# A Nanobody Against a Helical Face of a T5orf172 Domain-Containing Protein

The surface covered by this nanobody lay mainly along two helical stretches of a T5orf172 domain-containing protein from Devosia enhydra. It mixed basic, aromatic and aliphatic side chains, with acidic residues toward the C-terminus. Every structure and binding outcome described here came from computation, not experiment.

Target sequence: MCRRNWHSTTTLGQTSDPSGYVYVITHPHFPGWVKVGQTNDPRRRLSSYNTGDPDRGYHLYVAAPTLGRRHAEWLAHKTLRRLGYAKKGEWFDAPPAKAESVVRRAAAQADEEFDPRS

Starting nanobody: EVQLVESGGGLVQPGGSLRLSCAASGRTSKIILMGWFRQAPGKGRELVASIDVDDGDTYYPDSVEGRFTISRDNAKRMVYLQMNSLRAEDTAVYYCAAVEGPSLNLGYDYWGQGTQVTVSS

Folding the sequences together gives this model.
Amino acid sequence: MCRRNWHSTTTLGQTSDPSGYVYVITHPHFPGWVKVGQTNDPRRRLSSYNTGDPDRGYHLYVAAPTLGRRHAEWLAHKTLRRLGYAKKGEWFDAPPAKAESVVRRAAAQADEEFDPRS
Amino acid sequence: EVQLVESGGGLVQPGGSLRLSCAASGRTSKIILMGWFRQAPGKGRELVASIDVDDGDTYYPDSVEGRFTISRDNAKRMVYLQMNSLRAEDTAVYYCAAVEGPSLNLGYDYWGQGTQVTVSS
């Protein structure tokens, strides 16, 4: 058994490289809502969303770089909830500009709580 | 003002288990998140587990996910860290920490004194 991926291993970068982006996505069919997520590749993630959309209407509003993308997403979700925005899955009934402010601060906080030498 | 006091640190062999406890006292009603951090010699402090005190949702970095579990006992105002399958690289001082709301700032406001965990053969 080699040290490479096998059927139960995690996918690229998710378990060994926590850096990436926390992002805000909008869609005109969901006015007043934003999706807040994380990825190591924002262009590929956006393309994936739009593959399932005949209008290709998903728009990447912001992608904030961070050393700890999963942690930054978790923080952003908690911040939006505590600000009073409703949550459905990864979607929040928040203005895009407010969500941008939240994700940029969450990215910075995750960086402060991450030790890249560990 | 909140006080956090950790306990349960010690010496353990690789592959072993250890359970850390954090007793919270004072004005804990405004605490919104609790977490465990660790700091190894010569390294920065890093988060190893967080819990939302309202809905119980948890977060773990990849380095400990599947091995560490954070939990809370509401009645006792206690937070725990169960550490399994311990490795030499888990050797560190472990700190309990808490975030006070309401705030856009999710920085940890309160910190315990730390408890040493040493994993060696």

In the starting model, the binder's CDR2 lay across target Arg70, His71, Trp74 and Lys78. CDR1 met target Trp74 and Arg82, while CDR3 reached Leu75, Leu83 and Glu113. Each mutant was made from, and compared with, the incumbent, meaning the best design so far. All replacements were in the binder.

## 1. Ile51Phe

Ile51Phe, in CDR2, gave a predicted loss. The isoleucine had only grazed target Trp74, and the mutant could not be placed reliably, so the contacts left the loss unexplained.

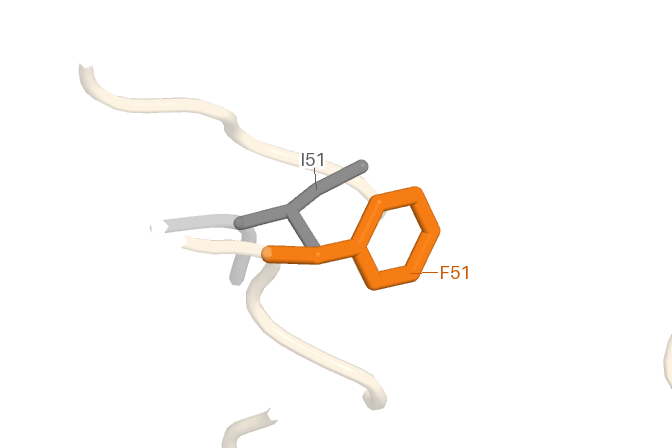
Ile51Phe, with the old side chain gray and the new one orange; target residues, blue in other close-ups, are too distant to appear. Dashes in these pictures mark polar contacts in a single prediction; the discussion ignores those that don't recur across predictions.

## 2. Tyr59Gln

Computed binding fell sharply with Tyr59Gln, also in CDR2. The tyrosine had rested against target Arg70, His71 and Trp74, and no dependable complex emerged without it. A flexible amide was probably a poor substitute for a broad ring among these flat groups.

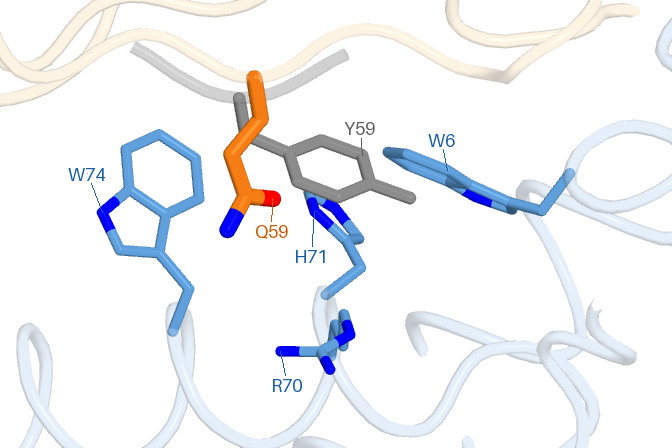
Tyr59Gln with target Trp6, Arg70, His71 and Trp74.

## 3. Tyr59Asp

The Tyr59Asp mutant was predicted to bind far worse, and its placement was uncertain. Aspartate could in principle pair with target Arg70, but charge apparently did not make up for the missing ring.

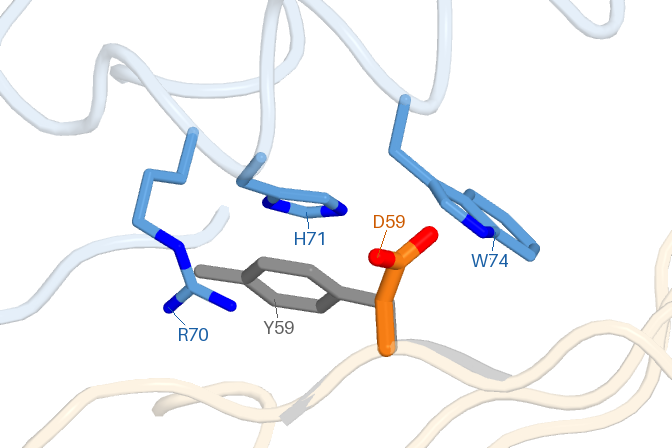
Tyr59Asp laid onto the earlier pose, beside target Arg70, His71 and Trp74.

## 4. Leu106Asp

In CDR3, Leu106Asp produced a large predicted loss. Leucine had made a nonpolar contact with target Leu75, whereas the mutant found no convincing binding arrangement. Stripping water from a carboxylate to put it there would probably be costly.

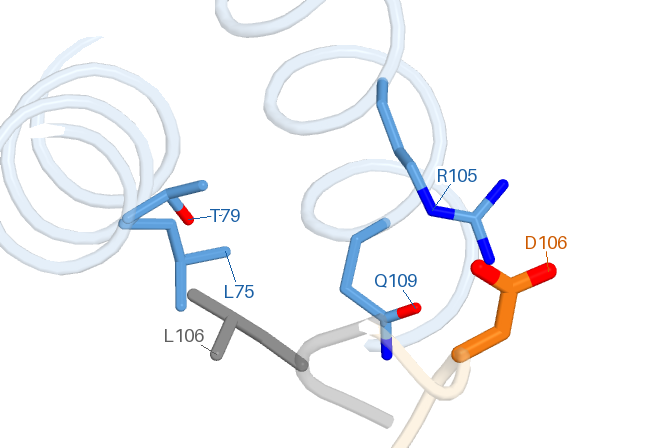
Leu106Asp laid onto the earlier pose, with target Leu75, Thr79, Arg105 and Gln109.

## 5. Ser50Asn

The CDR2 mutant Ser50Asn underperformed badly in silico. The small serine had sat against target Trp74, where asparagine may have lacked room, although there was no trustworthy model to confirm this. The starting design remained the incumbent.

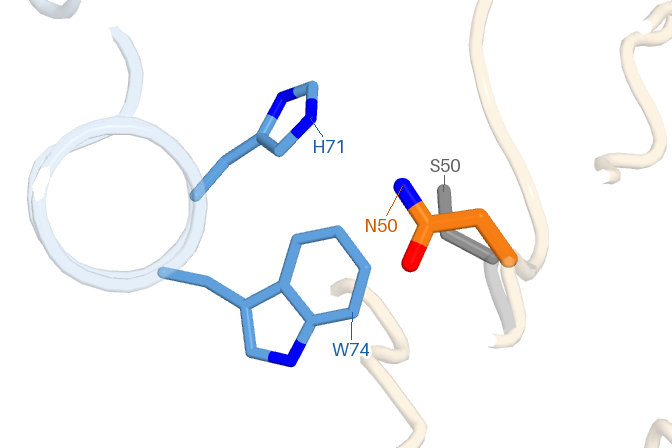
Ser50Asn laid onto the earlier pose, near target His71 and Trp74.

## 6. Tyr59Phe

Tyr59Phe brought a predicted gain and was carried forward. Phenylalanine kept the tyrosine's contacts with target Arg70, His71 and Trp74. This suggested that the ring was the useful part, and that the hydroxyl may have carried a desolvation cost without a compensating hydrogen bond.

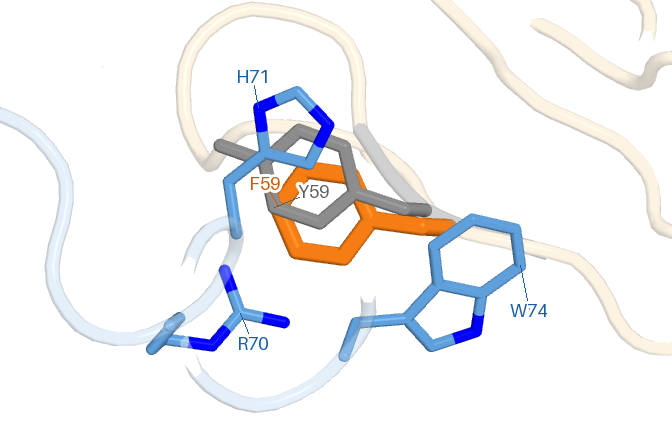
Tyr59Phe with target Arg70, His71 and Trp74.

## 7. Leu106Val

With Leu106Val, the nanobody was expected to be a much weaker binder. In the incumbent, this leucine spanned target Leu75 on one helix and Ala106 and Gln109 on the other. The mutant's position could not be established, but valine, though nonpolar, was plausibly too short to bridge them.

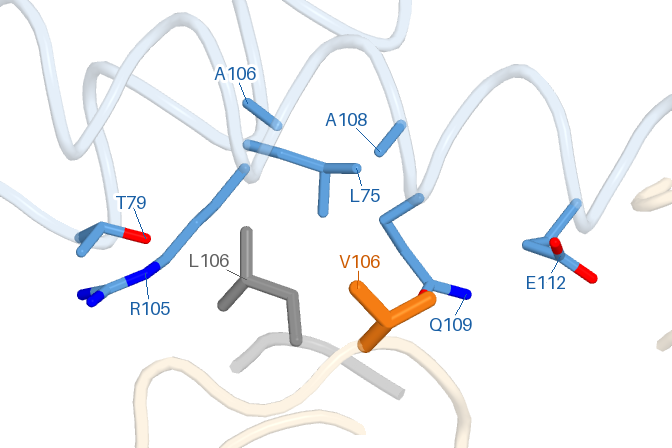
Leu106Val laid onto the earlier pose, among target Leu75, Thr79, Arg105, Ala106 and Gln109.

## 8. Ile32Trp

Computed binding went up with Ile32Trp in CDR1, and this mutant became the incumbent. Isoleucine had touched target Arg82 and hydrogen-bonded to it through the backbone. Tryptophan gave up that bond but lay against both Lys78 and Arg82, whose long cationic side chains generally suit an indole ring.

Elsewhere, binder Asp57, Ser103 and Leu106 gained contact with target Trp74, Arg82 and Arg105, respectively, while binder Asp52 lost a salt bridge to Arg82. The broader packing seemingly outweighed the lost polar interactions.

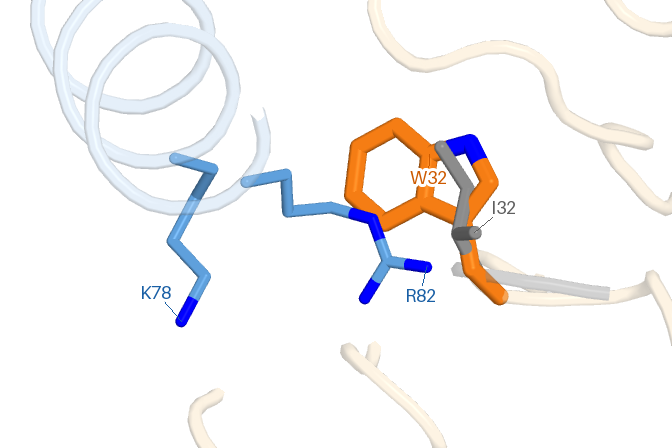
Ile32Trp with target Lys78 and Arg82.

## 9. Gly107Arg

The CDR3 mutant Gly107Arg outperformed the incumbent in silico and took its place. Glycine's backbone hydrogen bond to target Gln109 gave way to a glancing contact, and binder Asp57 and Ser103 lost their packing against target Trp74 and Arg82. These changes did not account for the gain.

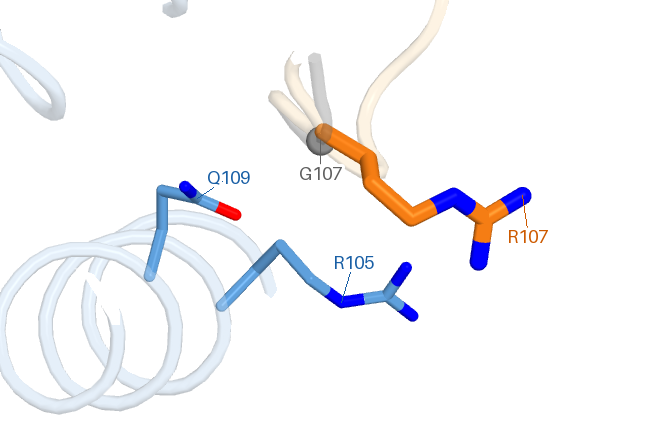
Gly107Arg with target Arg105 and Gln109.

## 10. Phe59Trp

Phe59Trp left computed binding essentially unchanged and was not adopted. The indole preserved contact with target Arg70, His71 and Trp74 and extended to Phe114, while binder Asp57 again leaned on Trp74. The site evidently tolerated a larger ring without rewarding it.

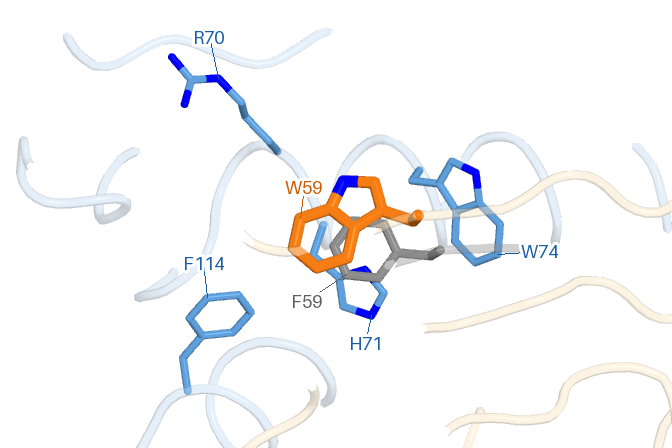
Phe59Trp with target Arg70, His71, Trp74 and Phe114.

## 11. Asp55Tyr

The CDR2 mutant Asp55Tyr was predicted to bind worse. Aspartate had formed a salt bridge with target Lys78, whereas tyrosine merely brushed Lys78 and Arg82. Binder Asp57 also lost its hydrogen bond to target Trp74. New contacts from binder Ser50, Asp52 and Asp57 to target His71, Arg82 and Lys78, respectively, apparently did not compensate.

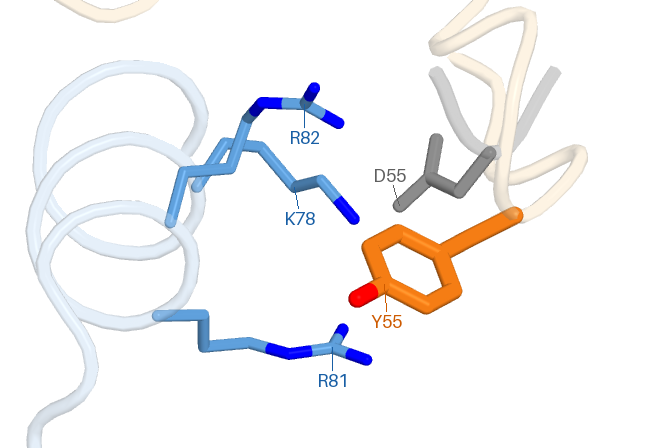
Asp55Tyr with target Lys78, Arg81 and Arg82.

## 12. Phe59Asn

Phe59Asn led to a large predicted loss. Asparagine hydrogen-bonded to target His71 and still touched Trp74, but the packing against Arg70 and His71 disappeared, as did the backbone hydrogen bond from binder Thr58 to Trp74. As with glutamine and aspartate, a polar group seemed unable to stand in for an aromatic face.

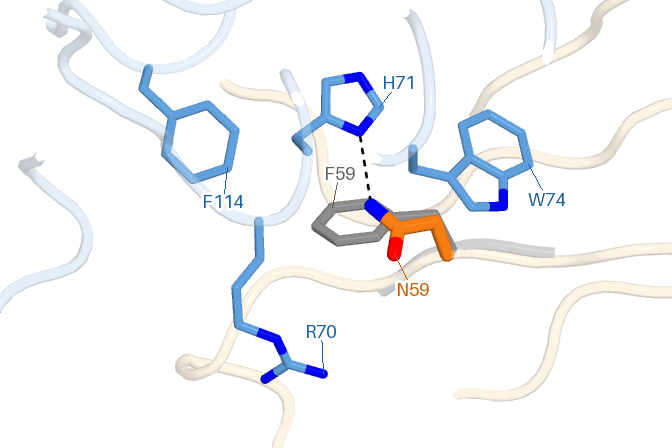
Phe59Asn with target Arg70, His71, Trp74 and Phe114.

## 13. Asp52Phe

Asp52Phe, in CDR2, sent computed binding steeply down. The ring met target Trp74, Lys78 and Arg82, but the aspartate's salt bridge to Lys78 was gone. Binder Trp32 also lost contact with Lys78, and binder Leu104 with target Leu83. The replacement probably both removed a useful charge and disturbed its neighbors.

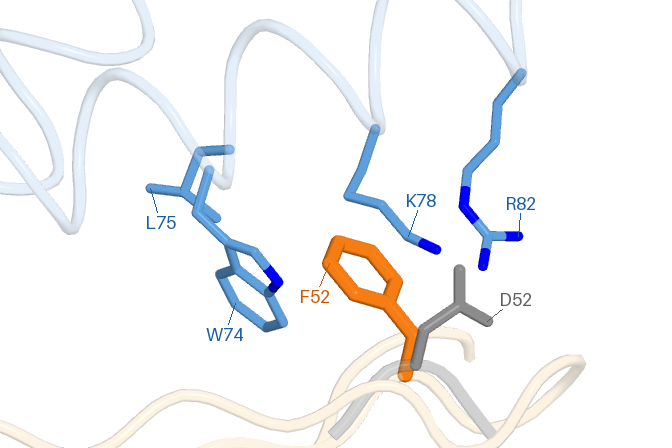
Asp52Phe with target Trp74, Leu75, Lys78 and Arg82.

## 14. Leu106Ile

The Leu106Ile mutant was expected to be a far weaker binder. Leucine had reached target Leu75, Arg105, Ala106 and Gln109, of which isoleucine retained only Leu75. Added packing by binder Asp57 against target Trp74 and Lys78 did not rescue it. Because these side chains are isomers, the result pointed to shape: branching next to the backbone, as in valine, seemed a poor fit between the helices.

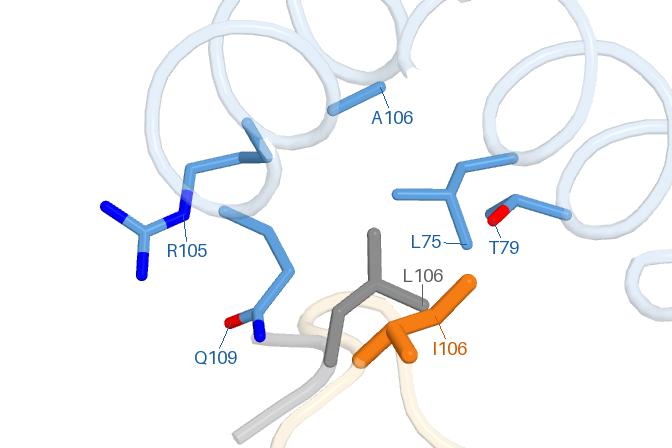
Leu106Ile with target Leu75, Thr79, Arg105, Ala106 and Gln109.

## 15. Trp32Ile

Trp32Ile, which restored the original CDR1 residue, underperformed in silico. The backbone hydrogen bond to target Arg82 returned, along with the salt bridge from binder Asp52 to that arginine. However, position 32 no longer reached target Lys78, and binder Leu106 lost target Arg105, Ala106 and Gln109. Tryptophan may therefore have helped seat CDR3 as well as making its own contacts.

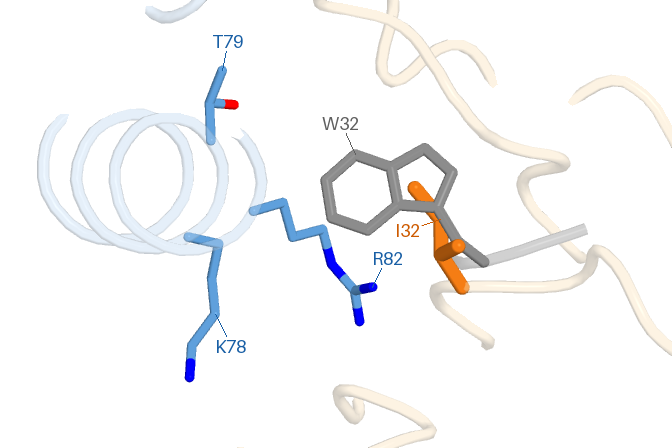
Trp32Ile with target Lys78, Thr79 and Arg82.

## 16. Leu106Asn

With Leu106Asn, computed binding dropped sharply. Leucine's packing across the helices was exchanged for a hydrogen bond to target Thr79 and a backbone hydrogen bond to Gln109. Binder Leu104 shifted from target Leu83 to Val102, and binder Pro102 met target Arg82. The polar bonds appeared to be worth much less than a well-fitted nonpolar side chain.

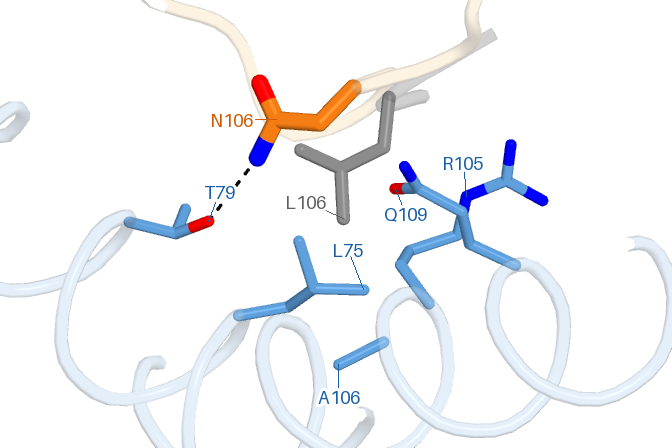
Leu106Asn with target Leu75, Thr79, Arg105, Ala106 and Gln109.

## The final design and the target's preferences

The best design carried Ile32Trp, Tyr59Phe and Gly107Arg, and was predicted to bind far better than the start, with a confidently modelled interface.

Final nanobody: EVQLVESGGGLVQPGGSLRLSCAASGRTSKIWLMGWFRQAPGKGRELVASIDVDDGDTFYPDSVEGRFTISRDNAKRMVYLQMNSLRAEDTAVYYCAAVEGPSLNLRYDYWGQGTQVTVSS

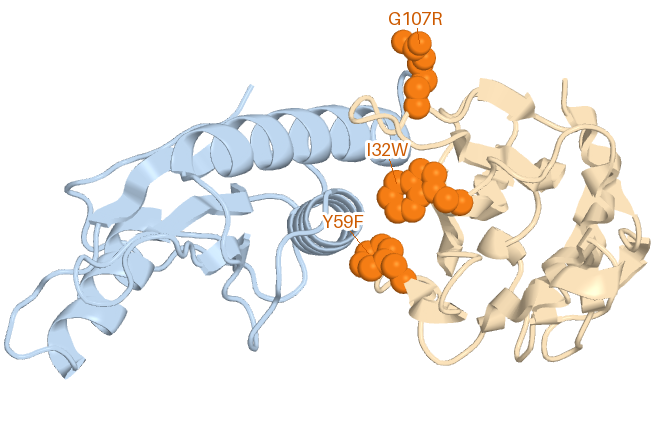
The final complex, with the target pale blue, the binder pale orange and the side chains from Ile32Trp, Tyr59Phe and Gly107Arg as orange spheres.

The predictions favored an aromatic ring at binder position 59, against target Arg70, His71 and Trp74, with phenylalanine ahead of tyrosine and tryptophan about level with phenylalanine. At binder position 106, they favored leucine, bridging the helices, over every alternative tried. Around target Lys78 and Arg82, they preferred tryptophan at binder position 32, with aspartates at 52 and 55 pairing with the lysine. Arginine was preferred to glycine at 107, for no evident structural reason.

The changes to avoid, by the same predictions, were nonaromatic polar residues at 59, polar or beta-branched residues at 106, aromatic rings in place of the aspartates at 52 and 55, and the larger asparagine at 50 or phenylalanine at 51.